# Mutating a minibinder against a DUF1876 domain-containing protein

The target was a DUF1876 domain-containing protein from Kitasatospora.

Target sequence: MVRTKEWQLRLELTEDGDLTTVHAVLDTGEGVLETTSSARRNPLDARVPQIGDEFAVGRALVELGHQLLRAGTAEATGNDPAARE

Starting binder: MKKFYLEIRLTIEEDGDVEVLKMNVYVTAPPKGLREILKAIVYVLYELFKRNGKEIEDVKLHLLNEDDPELKKEFEKAKKEALELFEKLKQ

Modelled complex:
Amino acid sequence: MVRTKEWQLRLELTEDGDLTTVHAVLDTGEGVLETTSSARRNPLDARVPQIGDEFAVGRALVELGHQLLRAGTAEATGNDPAARE
Amino acid sequence: MKKFYLEIRLTIEEDGDVEVLKMNVYVTAPPKGLREILKAIVYVLYELFKRNGKEIEDVKLHLLNEDDPELKKEFEKAKKEALELFEKLKQ
């Protein structure tokens, strides 16, 4: 018997000059995990002009992964909102 | 200031002891690092789920705003690179 679950991860990227902020929200149907991460592009490093976006997204995804591991595998819990600061 | 939205849907199908994850990524408008962003999404999610005993079997990338030919061309390049990374991760 096939069972199907759907998780929805939404990313909102805000680019403001050299700063990229990512707000990530993961909805597992059992709960919602979220995080906000930022990264700034170094204007003196012309070799990697998009690095701020990549780092911000990567950092946000890694943080959500850590929240999942603390909550156990697929079980999402109400994380302490104060820990977001 | 520009805002961009990406939605990732992960479908988890269980058939007996086997779990199969499929990732569908939807892009409304490309941020500057679209190529690097898609690769980061594929890399990080693949590794995170694999470390948690779940392997993503399939990745599909979708552009929701296909009315701009230049945007579509850039998206197809990014998609190709992200899918090539996915195939390397599976090896």
């Amino acid at each position: 018997m096939v069972r199907t679950k759907e998780w929805q991860l939404r990313l909102e990227l805000t680019e403001d000059g050299d700063l990229t902020t990512v707000h990530a929200v993961l909805d597992t149907g059992e709960g919602v995990l979220e995080t906000t991460s930022s990264a700034r592009r170094n204007p003196l490093d012309a070799r990697v002009p998009q690095i701020g976006d990549e780092f911000a997204v990567g950092r946000a995804l890694v943080e959500l992964g850590h929240q999942l591991l603390r909550a156990g595998t697929a079980e999402a819990t109400g994380n302490d909102p104060a820990a977001r600061e | 200031m520009k805002k961009f939205y990406l939605e990732i849907r992960l479908t988890i199908e269980e058939d007996g002891d086997v779990e199969v994850l499929k990732m569908n990524v939807y892009v409304t408008a490309p941020p500057k690092g679209l190529r690097e962003i898609l690769k980061a999404i594929v890399y990080v999610l693949y590794e995170l789920f694999k470390r948690n005993g779940k392997e993503i079997e399939d990745v599909k990338l979708h552009l929701l705003n296909e009315d701009d030919p230049e945007l579509k061309k850039e998206f197809e390049k990014a998609k190709k690179e992200a899918l090539e990374l996915f195939e390397k991760l599976k090896q």

All structures and binding effects described here were predicted by computation rather than measured.

## 1. Phe4Asn + Glu7Ala + Leu10Asp

Phe4Asn + Glu7Ala + Leu10Asp was predicted to underperform the starting design, which remained the baseline. In the binder's first strand, Phe4 and Leu10 had made backbone hydrogen bonds and side-chain contacts with target Leu13 and Trp7, respectively, while Glu7 had hydrogen-bonded to target Gln8. None of the replacements held a steady contact, and the binder shifted. Polar side chains probably suited those hydrophobic neighbors poorly.

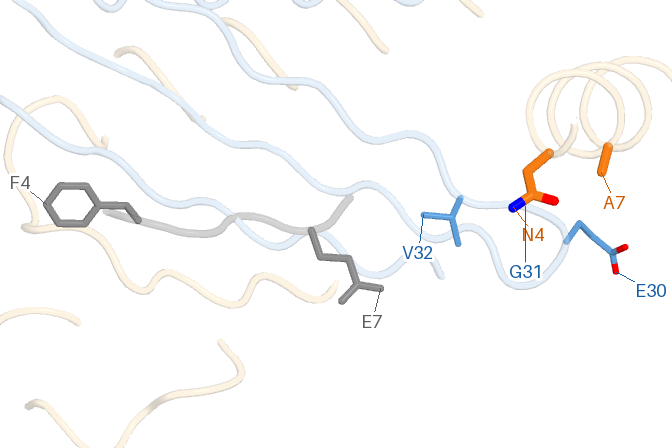
Phe4Asn and Glu7Ala near target Glu30, Gly31 and Val32, with the old binder laid onto the new pose, old side chains gray, new ones orange and target residues blue. These views use one predicted model apiece and draw its polar contacts as dashes; the description keeps to bonds found in a majority of the models.

## 2. Lys2Leu + Ile41Ser + Leu48Lys

The Lys2Leu + Ile41Ser + Leu48Lys mutant was predicted to engage the target less strongly than the baseline did. Binder position 2 lost its backbone bond to target Glu15. In the binder's first helix, Ile41 had rested against target Leu11 and Leu61, whereas the small, polar serine only grazed Leu61. Binder Lys48 added contacts with target His66 and Leu69, apparently too little compensation.

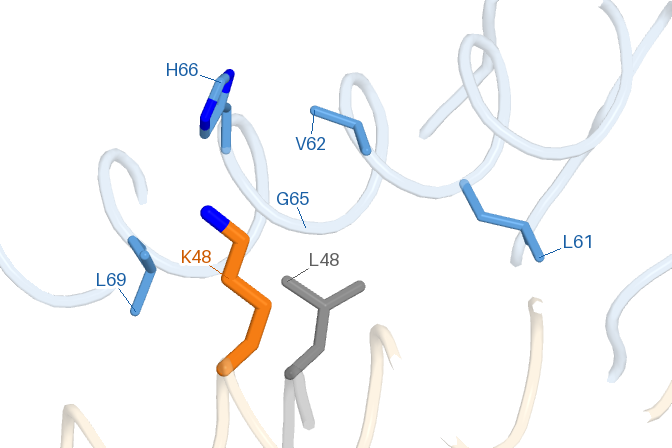
Leu48Lys beside target Leu61, Val62, Gly65, His66 and Leu69.

## 3. Tyr5Ile

The computed effect of Tyr5Ile was favorable for binding, and this mutant became the baseline. The tyrosine had hydrogen-bonded to target Glu12, while isoleucine lay against target Arg10 instead. The gain came despite the additional loss of a salt bridge from binder Lys3 to target Glu12 and a hydrogen bond from binder Glu7 to target Gln8. Beta-branched residues favor extended backbones, so isoleucine may have steadied the strand at this position.

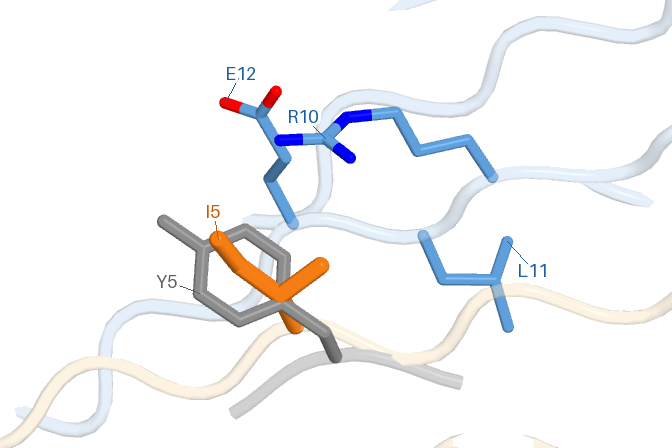
Tyr5Ile beside target Arg10, Leu11 and Glu12.

## 4. Phe4Val + Ile5Tyr + Ile37Arg

When Phe4Val + Ile5Tyr + Ile37Arg was evaluated for binding, the prediction was strongly unfavorable. The mutant could not be placed reliably on the target, so its contacts were unknown. It undid the previous mutation, removed the ring that had touched target Leu13 and Glu15, and put a charge where binder Ile37 had met the nonpolar target Val57. Any of these could have contributed.

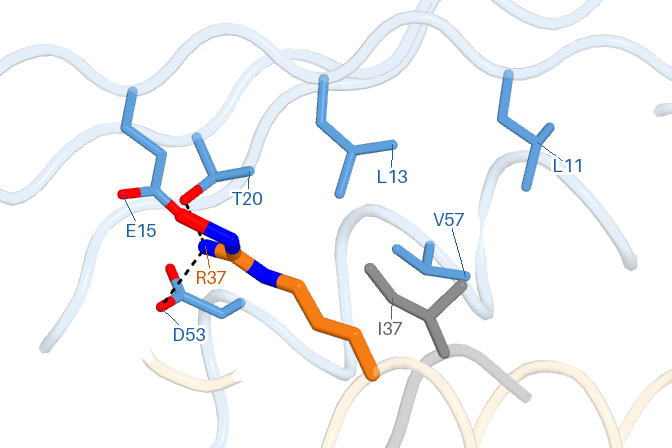
Ile37Arg among target Leu11, Leu13, Asp53 and Val57.

## 5. Phe4Gln + Leu10Ser + Glu14Asp

Phe4Gln + Leu10Ser + Glu14Asp left a much weaker predicted binder. Binder Gln4 lost the backbone bond to target Leu13, and the strand pairing slipped: binder position 10 bonded to target Leu9 instead of Trp7, and position 14 to target Thr4 instead of Arg3. Binder Asp14 also lay near the like charge of target Glu6. The lost hydrophobic side chains may have helped hold the strands in register.

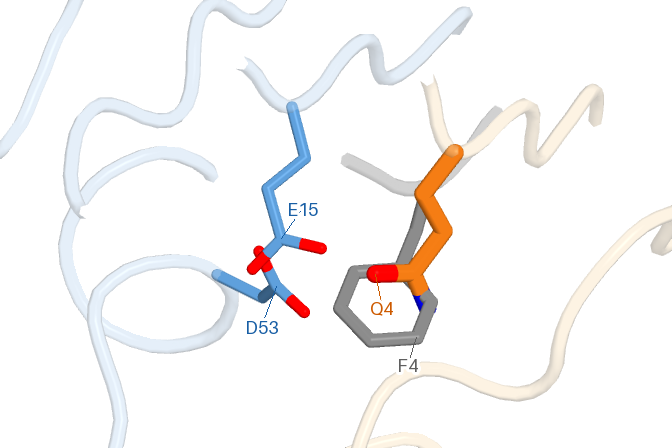
Phe4Gln near target Glu15 and Asp53, with the old binder laid onto the new pose.

## 6. Leu6Lys + Glu7Ile + Glu13Asp

In predicted binding, Leu6Lys + Glu7Ile + Glu13Asp was far inferior to the baseline. No trustworthy arrangement of the complex emerged. Previously, binder Leu6 had paired with the backbone of target Leu11, binder Glu7 had formed a salt bridge with target Arg10, and binder Glu13 had made only glancing contact. A charge beside the target leucine and the loss of that bridge were plausible causes.

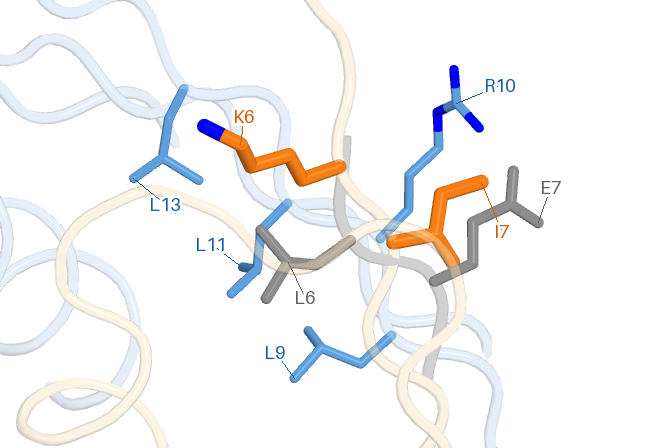
Leu6Lys and Glu7Ile laid onto the earlier design's pose, near target Leu9, Arg10, Leu11 and Leu13.

## 7. Phe4Met + Ile8Val + Glu14Asp

Phe4Met + Ile8Val + Glu14Asp underperformed the baseline in the prediction. All three positions kept their backbone bonds, binder Met4 still touched target Leu13 and Glu15, and binder Val8 still touched target Leu9. Elsewhere, binder Lys3 regained its bridge to target Glu12, while binder Lys32 lost its packing against target Glu15. These mixed changes did not clearly explain the decline.

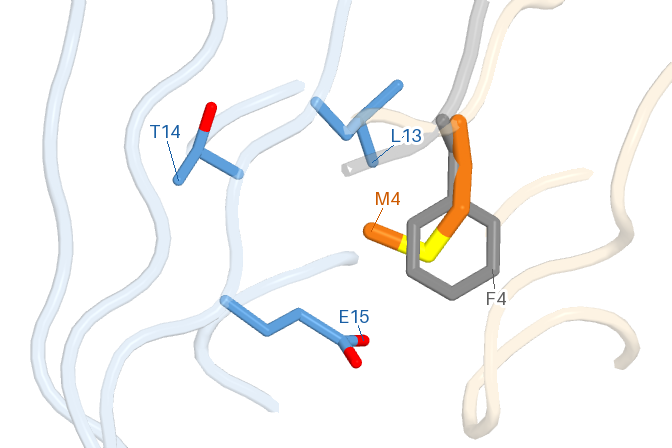
Phe4Met beside target Leu13, Thr14 and Glu15.

## 8. Phe4Gln + Thr11Glu + Ile12Val

As modelled, Phe4Gln + Thr11Glu + Ile12Val engaged the target far less strongly than the baseline did. Backbone bonds survived, but binder position 4 lost its packing against target Leu13 and Glu15, as did position 12 against target Lys5 and Trp7. Binder Glu11 brought a negative charge against target Glu6, which threonine had only skimmed. Backbone pairing apparently could not make up for poorer packing and repulsion.

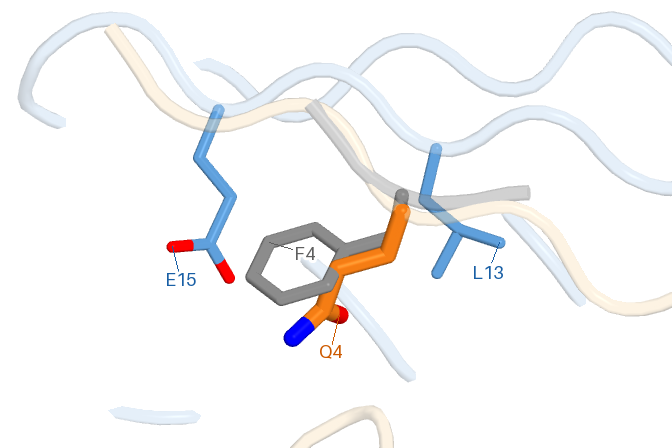
Phe4Gln beside target Leu13 and Glu15.

## 9. Lys2Arg + Phe49Tyr + Arg51Pro

The computed effect of Lys2Arg + Phe49Tyr + Arg51Pro was roughly neutral for binding, and the baseline was kept. Binder Arg2 added a salt bridge to its backbone partner, target Glu15. In the binder's helix, position 49 traded target Trp7 for Lys5, and position 51 lost target Leu69. Gains and losses may have cancelled.

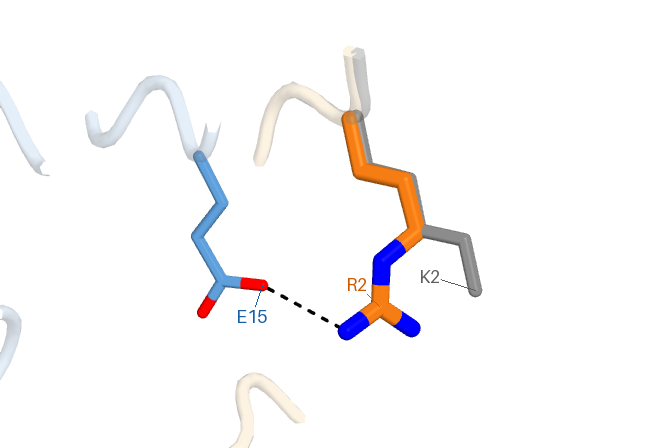
Lys2Arg beside target Glu15.

## 10. Met1Phe + Ile5Leu + Gly33Arg

For Met1Phe + Ile5Leu + Gly33Arg, the binding prediction was unfavorable. Binder positions 1 and 5 kept their partners. In a binder loop, Gly33 had made a backbone hydrogen bond to target Asp53. Arginine instead formed salt bridges with target Glu15 and Asp53, but approached the positive target Arg41, and binder Lys32 let go of target Glu15. Disturbing the loop may have cost more than the bridges returned.

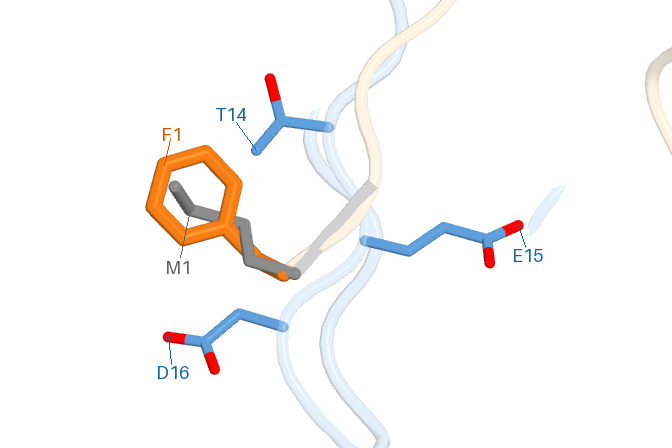
Met1Phe beside target Thr14, Glu15 and Asp16.

## 11. Met1Ser + Lys3Thr + Glu7Asp

Met1Ser + Lys3Thr + Glu7Asp gave a stronger predicted binder, and all three mutations entered the baseline. Binder Thr3 hydrogen-bonded to target Thr14, which lysine had scarcely reached. Binder Asp7 kept the salt bridge with target Arg10 and also packed against it, while binder Ser1 retained target Asp16 but gave up Thr14. Shorter polar side chains may have fitted the neighboring strand more closely, although no mutation was tested alone.

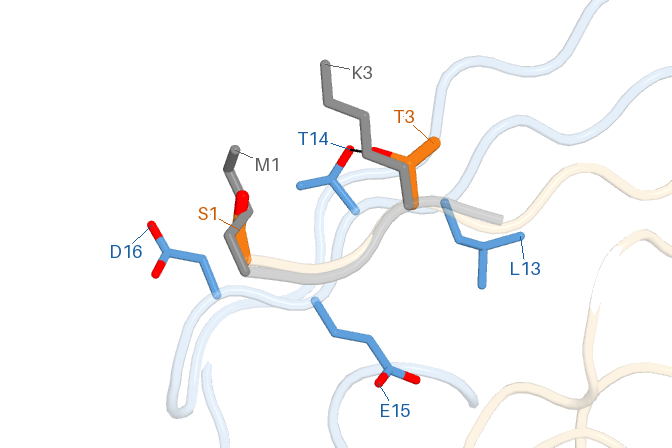
Met1Ser and Lys3Thr beside target Leu13, Thr14, Glu15 and Asp16.

## 12. Ser1Pro + Leu6Val + Glu36Asp

In expected binding, Ser1Pro + Leu6Val + Glu36Asp was inferior to the baseline. Binder Pro1 still touched target Asp16, and binder Val6 kept its backbone bond and packing with target Leu11. Binder position 36 remained against target Glu54, but aspartate brought the two negative charges close together, a possible source of the loss.

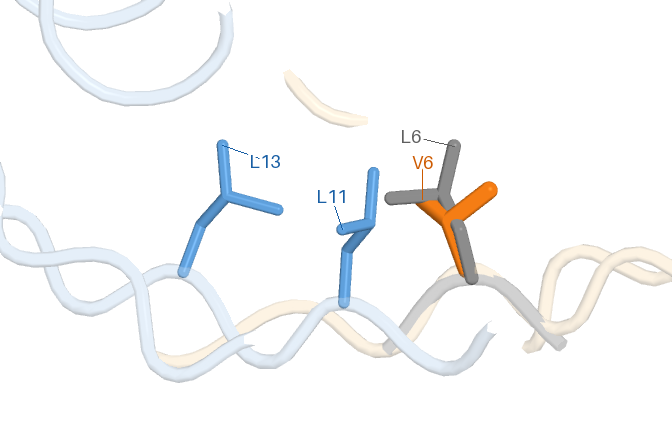
Leu6Val beside target Leu11 and Leu13.

## 13. Arg9Lys + Leu10Ile + Ala40Val

Arg9Lys + Leu10Ile + Ala40Val was predicted to outperform the baseline and replaced it. Binder Lys9 formed a salt bridge with target Glu6, which arginine had only brushed. In the binder's helix, Ala40 had hardly reached target Leu61, whereas the larger valine settled against target Val57 and Gly58. Binder Ile10 kept the backbone bond to target Trp7 but lost the packing there. The new charge pair and helix contact probably shared the credit.

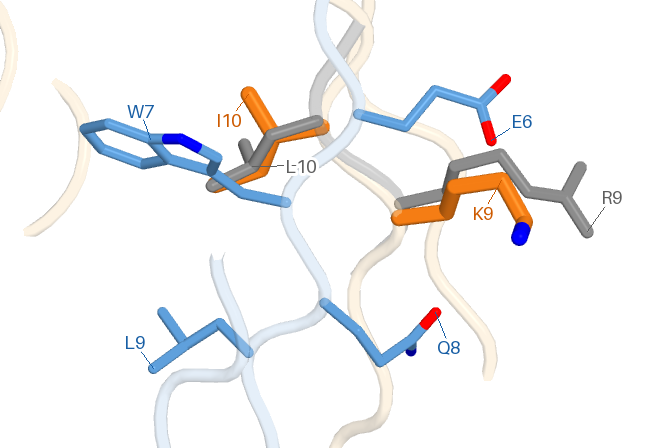
Leu10Ile and Arg9Lys beside target Glu6, Trp7, Gln8 and Leu9.

## 14. Ile12Tyr + Asp15Trp + Glu36Val

The Ile12Tyr + Asp15Trp + Glu36Val mutant was computed to engage the target less strongly than the baseline did. Each binder position kept its target partners: Lys5 and Trp7 for 12, Val2 for 15, and Glu54 for 36. Packing increased elsewhere along the strand, but hydrogen bonds from binder Ile8 to target Gln8 and from binder Lys32 to target Glu15 disappeared, perhaps outweighing it.

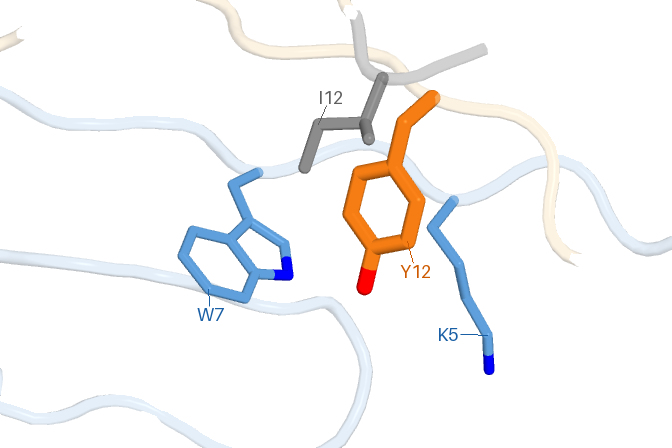
Ile12Tyr beside target Lys5 and Trp7.

## 15. Leu6Val + Glu36Lys + Leu48Met

Leu6Val + Glu36Lys + Leu48Met left a weaker predicted binder. Binder Val6 stayed paired with target Leu11, and binder Lys36 touched target Glu54 without forming a salt bridge. Binder Met48 exchanged target Gly65 for Trp7, Leu68 and Leu69. Meanwhile, binder Ile8, Lys32 and Gly33 lost backbone hydrogen bonds to target Gln8, Glu15 and Asp53, respectively, suggesting that the binder sat less well overall.

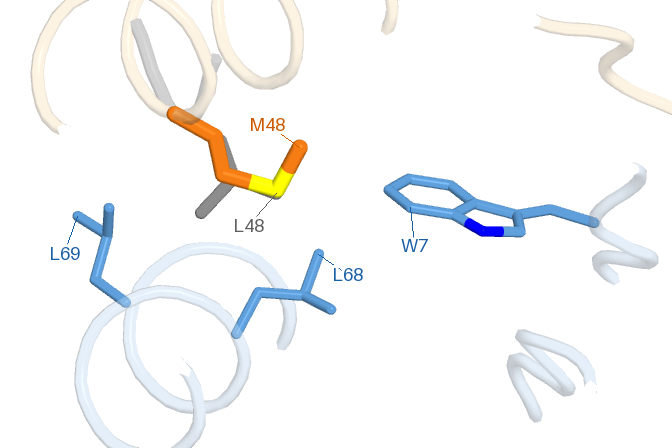
Leu48Met near target Trp7, Leu68 and Leu69, with the old binder laid onto the new pose.

## 16. Asp15Glu + Pro31Leu + Glu36Asp

In modelled binding, Asp15Glu + Pro31Leu + Glu36Asp was inferior to the baseline. Binder Glu15 kept the contact with target Val2, while binder Asp36 again approached the like charge of target Glu54. Binder position 31 remained marginal to the interface, yet its neighbors Lys32 and Gly33 lost their hydrogen bonds to the target. The rigid proline may have held that loop in shape.

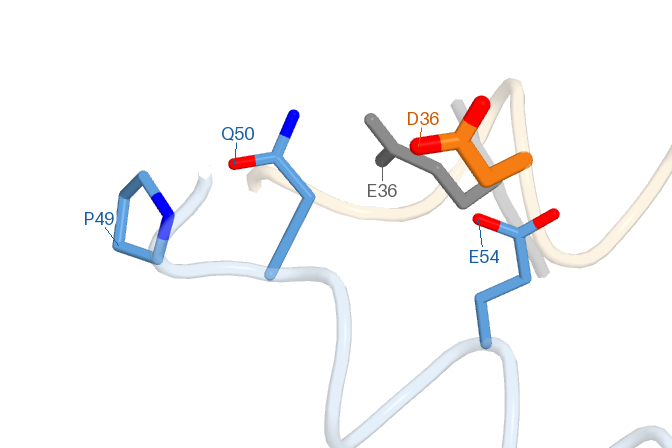
Glu36Asp beside target Pro49, Gln50 and Glu54.

## The final design and what the target favored

The best design was mutant 13, which carried Met1Ser + Lys3Thr + Tyr5Ile + Glu7Asp + Arg9Lys + Leu10Ile + Ala40Val and was predicted to bind far better than the start.

Final binder: SKTFILDIKITIEEDGDVEVLKMNVYVTAPPKGLREILKVIVYVLYELFKRNGKEIEDVKLHLLNEDDPELKKEFEKAKKEALELFEKLKQ

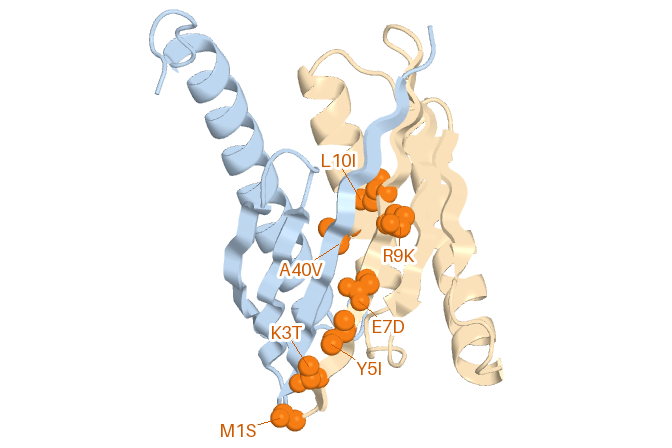
The final complex, with the target pale blue, the binder pale orange and side chains that differ from the start as orange spheres.

The predictions favored a binder strand paired, through its even positions from 2 to 14, with the target strand from Arg3 to Glu15. They favored hydrophobic side chains at binder positions 4, 6, 8, 10 and 12, and every mutant that replaced Phe4 fared worse, though always alongside other mutations. The intervening binder positions did best when they complemented their neighbors: Thr3 beside target Thr14, Ile5 and acidic Asp7 beside target Arg10, and basic Lys9 beside target Glu6.

On the binder's helix, the predictions favored nonpolar residues at 37, 40, 41, 44 and 48 against the target helix around Val57, Leu61 and Gly65, with binder Phe49 against target Trp7. They disfavored mutants that put polar or charged residues at the hydrophobic positions, brought negative charge close to target Glu6 or Glu54, or loosened the hold of binder Lys32 and Gly33 on target Glu15 and Asp53.